Side-chain swaps in a minibinder against a viral junction-cutting nuclease

A phenylalanine in a target loop, touched by two helices of the starting binder, is the landmark of this site. The target is the crossover junction endodeoxyribonuclease of Sulfolobus islandicus rod-shaped virus 1. All structures and binding outcomes here are computed, not measured.

Target sequence: MNIRQSGKYYEYKTLEILEKNGFKALRIPVSGTGKQALPDLIATKNNTIYPIEVKSTSKDVVTVRNFQIEKLFKFCEIFNFCECHPLVTVYYKKYKIVIVYELSQDVRTKEKIKFKYGINS

Starting 82-residue binder: MLEYTLEESLEILMELMGNPSEEDREEFLEMFKDKRDSPYPPALKYQIEADGKKYPPAVLSEDEELAEKARERSSKISIELQ

Co-folded model of the target and the binder:
Amino acid sequence: MNIRQSGKYYEYKTLEILEKNGFKALRIPVSGTGKQALPDLIATKNNTIYPIEVKSTSKDVVTVRNFQIEKLFKFCEIFNFCECHPLVTVYYKKYKIVIVYELSQDVRTKEKIKFKYGINS
Amino acid sequence: MLEYTLEESLEILMELMGNPSEEDREEFLEMFKDKRDSPYPPALKYQIEADGKKYPPAVLSEDEELAEKARERSSKISIELQ
């Protein structure tokens, strides 16, 4: 399998980086006909669970649509016995970094969200 | 809204995943082991630099020098809504 050719490559790369930084992380396998979209990864650290949408880009910006955000908040409704904080992680290929964007409730009303790094330099 | 237990949440998750193997269930359970027997509160807020202020998003990398360089430019990290 050529893991360098798929979105799975950056999911595994992000997972490895998270684990190196003190998270426990697991990738959720793709369901072919699931009734509810699930996060790409889930991670735990310090008694908190993080449903994660993983993005990668060769640019300084990535756009995420509402349904990709909403599934993370729906996951937190399932795991409501502890702190649950939705994340978007963006692997910026140009800089070889992952930026972890924690989402607040107010983003749930937006159609699109742009995550940026480095544009004004 | 009623609060689920860890076991109830895992059952829901397993159903949504199409009832994967018992091995998969145990792997997910291991992620939460400390929460069932932990001396810590049931929920802890994880925040970047929790000294009473909010800080920019975490910047991570396989190469710590690249991560440090990016943290120095944290003012370039932003979110645009709509």

Each mutant is made from, and compared with, the best binder so far, called the reference.

1. Q: Should S38L with Y46F be avoided? A: Not necessarily; predicted binding is about the same. Binder position 38 loses its faint contact with target Asn47. Where binder Tyr46 only grazes target Glu102, phenylalanine packs against it and against Phe23, Tyr50, Leu87 and Val100. The added packing brings the pair no net gain.

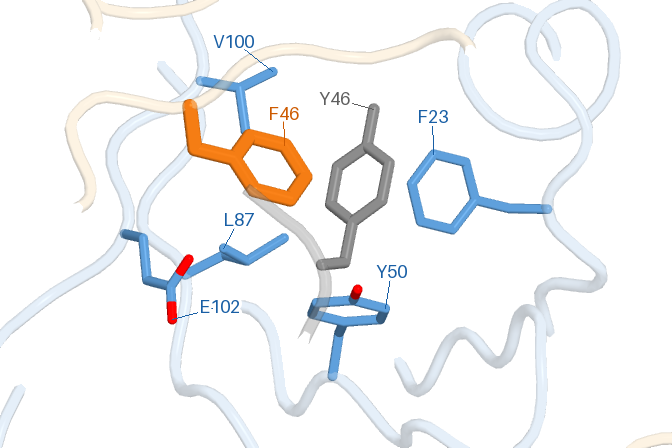
Y46F near target Phe23, Tyr50, Leu87, Val100 and Glu102 (blue), with the old side chain (gray) overlaid on the pose of the new (orange). Each close-up shows one of several predicted models, with close polar atoms joined by dashes; some don't hold up in repeat predictions, and the text doesn't count them.

2. Q: Does Y4I make a better binder? A: No, it is predicted to make a worse one. Both side chains in this binder loop rest on target Ile78, but the backbone hydrogen bond to target Asn80 disappears. Branched isoleucine may hold the loop less suitably than tyrosine.

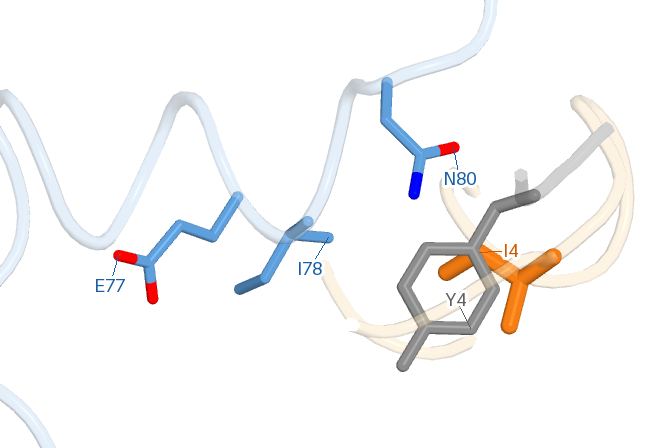
Y4I beside target Glu77, Ile78 and Asn80.

3. Q: Where does R73N belong: stronger, weaker or unchanged? A: Essentially unchanged, as modelled. The binder's loop arginine skims target Tyr117, and the shorter, neutral asparagine packs against it. The charge seems dispensable, and the start remains the reference.

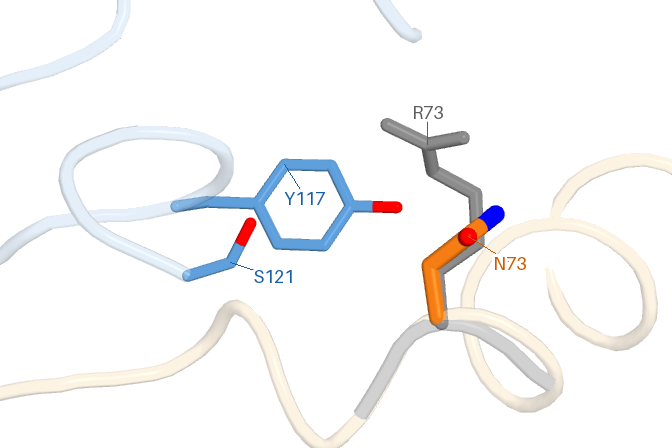
R73N beside target Tyr117 and Ser121.

4. Q: Which way does binding move with T5L and K76Y? A: Sharply downward, in the prediction. In the reference, binder Thr5 brushes target Phe81, while binder Lys76, also in a loop, lies against target Tyr117, Gly118 and Ser121 and shares a backbone hydrogen bond with Gly118. The mutant cannot be placed reliably, so its contacts cannot show which swap is responsible.

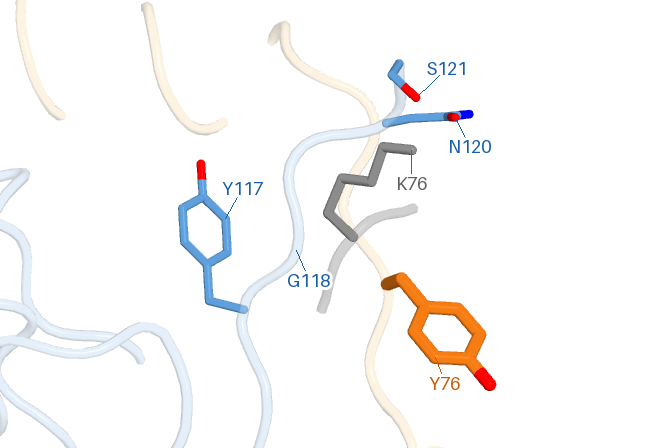
K76Y with target Tyr117, Gly118, Asn120 and Ser121.

5. Q: Do A58I and V59L give the target a stronger partner? A: No, a weaker one is expected. On the binder's second strand, position 58 keeps its packing and backbone bond with target Val100, and position 59 reaches target Ile99 as well as Ile97. Binder Pro57 loses target Tyr101, so the extra bulk may shift the fit.

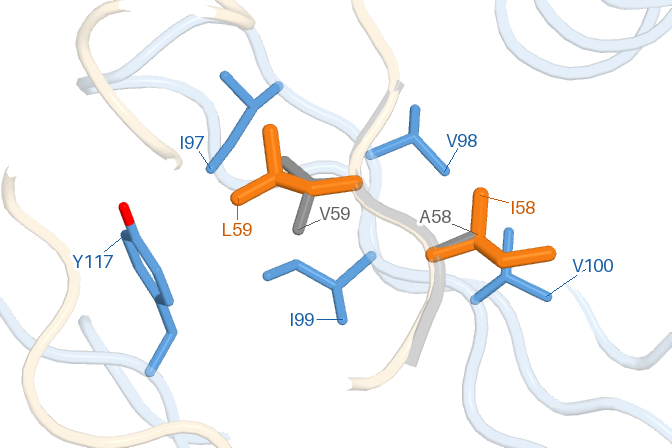
A58I and V59L with target Ile97, Val98, Ile99 and Val100.

6. Q: What is the verdict on L60G? A: Very unfavorable: predicted binding is far weaker, with no trustworthy pose. Leu60, on the binder's second strand, packs against target Ile17, Asn21 and Val100 and pairs its backbone with Val98. Glycine removes that hydrophobic side chain and probably loosens the strand.

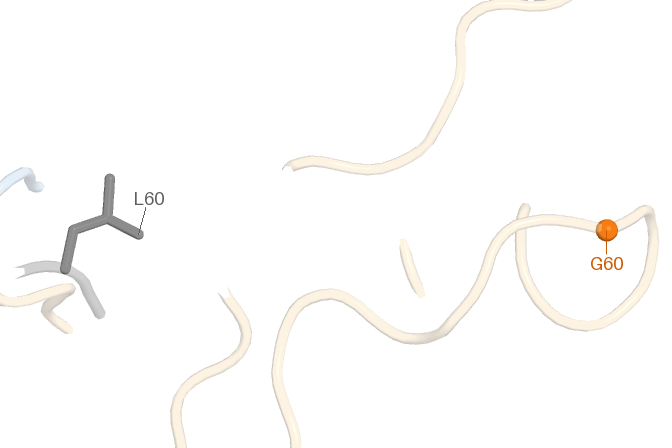
L60G, with the old binder overlaid on the new pose.

7. Q: Should K35V with R73N be avoided? A: No, it greatly boosts predicted binding and becomes the reference. On the binder's second helix, Lys35 meets only target Asn47, whereas valine also reaches Thr44, Thr48, Ile49 and Cys82. Binder Asn73, like the arginine, just grazes target Tyr117. Since R73N alone is neutral, K35V likely drives the gain, perhaps because this partly hydrophobic patch prefers a compact, uncharged side chain.

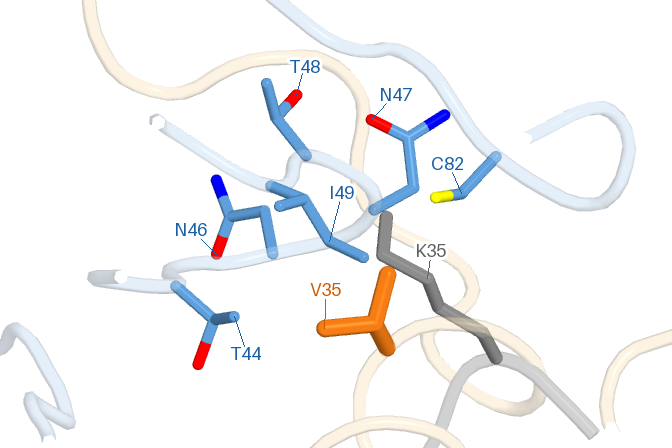
K35V among target Thr44, Asn47, Thr48, Ile49 and Cys82, with the old binder overlaid on the new pose.

8. Q: Do L2K and V35A improve the binder? A: Yes, as computed, and both carry forward. Binder loop position 2 goes from a glancing contact with target Asn80 to a backbone hydrogen bond. Of valine's packing partners, binder Ala35 keeps only target Thr44. Broad packing there appears unnecessary, though neither swap can claim the gain alone.

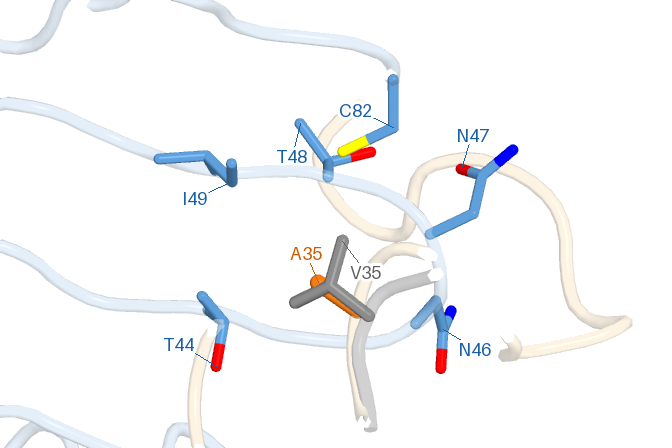
V35A among target Thr44, Asn47, Thr48, Ile49 and Cys82.

9. Q: Does E3K with Y40G count as stronger, weaker or unchanged? A: Weaker, by prediction. Binder Lys3 packs more closely on target Asn80 than glutamate does. Binder Gly40 gives up tyrosine's packing on target Asn46 and its backbone bond with Asn47, and binder Lys2 loses its bond to target Asn80. Either loop swap could be responsible.

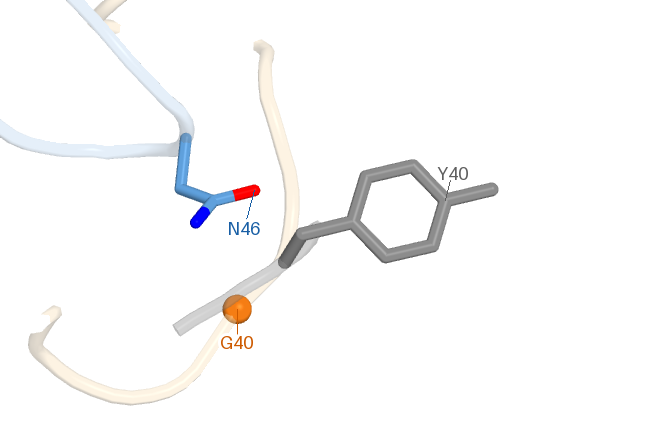
Y40G beside target Asn46.

10. Q: In which direction do K76M and E80Q move binding? A: Neither; the prediction hardly shifts. Binder Met76 keeps lysine's contacts with target Tyr117 and Gly118, adding Ile119 and a backbone bond to Ser121. On the binder's third strand, Gln80 trades a salt bridge to target Lys116 for a hydrogen bond. Backbone pairing survives at both positions, which may explain the tolerance.

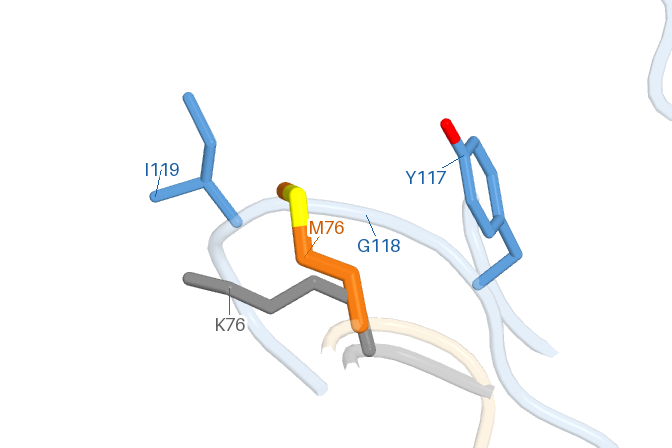
K76M beside target Tyr117, Gly118 and Ile119.

11. Q: Do E3S and L44I offer the target a stronger partner than the reference? A: No, an equivalent one is predicted. Binder position 3 still only brushes target Asn80. Binder loop residue 44 keeps packing on target Phe23 and Tyr50 but loses Leu87 and a backbone bond to Tyr50, apparently at little cost.

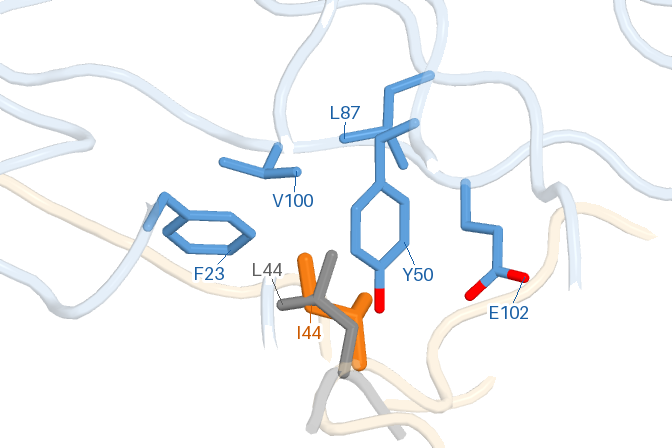
L44I near target Phe23, Tyr50 and Leu87.

12. Q: What is the verdict on M17I with P57Y? A: Favorable: modelled binding is stronger, and this becomes the reference. On the binder's first helix, Ile17 keeps methionine's contact with target Ile28, adding Pro29 and a backbone bond to Ser31. Binder Pro57 packs on target Ile99 and Tyr101, whereas tyrosine merely skims Ile99 and Val100. A snugger hydrophobic fit at 17 is plausible, but neither swap is tested alone.

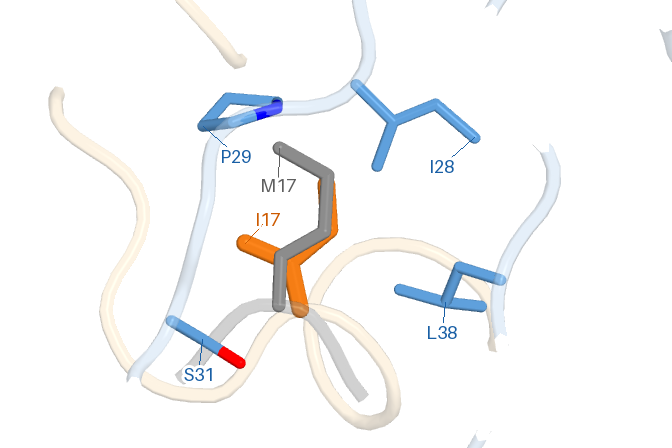
M17I beside target Ile28, Pro29, Ser31 and Leu38.

13. Q: Should E30K with E62D be avoided? A: Not necessarily; it is computed to be neutral. Binder helix position 30 loses a marginal contact with target Lys24. Binder loop residue 62 keeps its salt bridge to target Lys13 and adds one to Lys20, but remains near the like-charged Glu16. Either acid seems to serve.

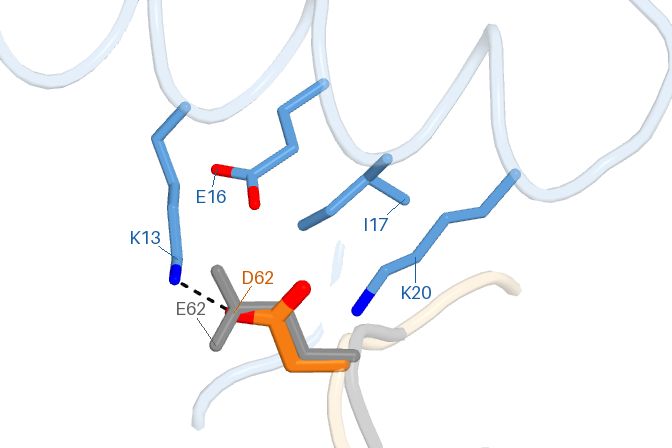
E62D among target Lys13, Glu16, Ile17 and Lys20.

14. Q: Do E3H and M31W make a better binder? A: No, a worse one is predicted. Binder His3 loses most of glutamate's contact with target Asn80. On the binder's second helix, Trp31 retains target Leu26, Ile42 and Thr44, exchanges packing on Lys24 and Ala25 for Ala43 and Ile49, and hydrogen-bonds to the Lys24 backbone. Binder Ile17 loses target Ile28 and Ser31, so the large ring may disturb the fit, though E3H could contribute.

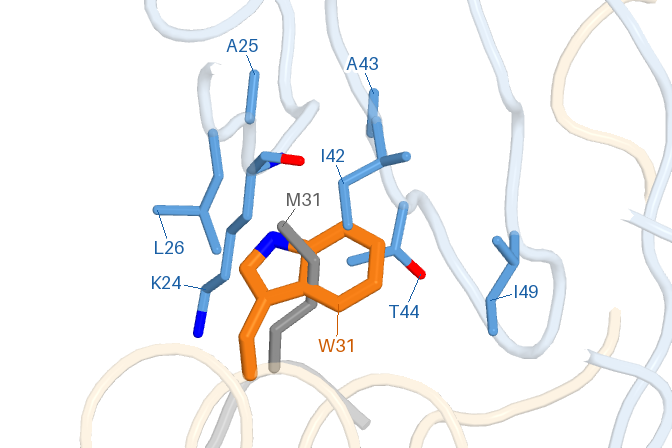
M31W among target Lys24, Leu26, Ile42, Thr44 and Ile49.

15. Q: Is Y40G alone stronger, weaker or unchanged? A: Slightly stronger, as predicted, and it is kept. Binder Tyr40 now only grazes target Asn47 and Glu83, and glycine just brushes Asn46. Backbone pairing with target Asn47 passes from binder Pro39 to Ser38, suggesting that a more flexible loop resettles. This points toward E3K in mutant 9, although the reference has since changed.

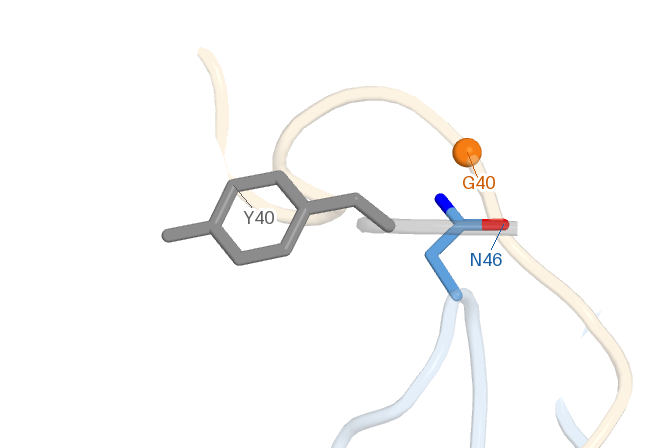
Y40G beside target Asn46, with the old binder overlaid on the new pose.

Mutant 15 is the best overall. It carries L2K, M17I, K35A, Y40G, P57Y and R73N, has a confidently modelled interface, and is predicted to bind far better than the start.

Final sequence: MKEYTLEESLEILMELIGNPSEEDREEFLEMFKDARDSPGPPALKYQIEADGKKYPYAVLSEDEELAEKARENSSKISIELQ

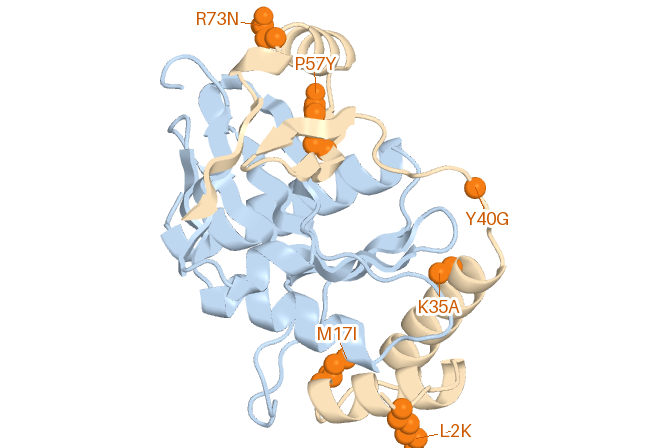
The final complex, with the target pale blue, the binder pale orange and side chains that differ from the start as orange spheres.

The predictions favor a binder that combines hydrophobic helices with paired strands. Binder Ile17, Phe28, Met31 and Phe32 cover the target surface formed by Leu26, Ile28, Ile42, Phe79 and the landmark Phe81. Binder residues 58 and 60 pair with the backbone of target Val100 and Val98, while binder 76, 78 and 80 pair with target Gly118, Lys116 and Lys114.

Among binder side chains, the predictions favor a small nonpolar residue at 35, tyrosine over isoleucine at 4, leucine at 60 and, slightly, glycine at 40, and they accept either acid at 62. They argue against lysine at 35 and glycine at 60. Less certainly, because these swaps come in pairs, they also disfavor extra bulk at 31, 58 and 59, lysine or histidine at 3, and T5L with K76Y.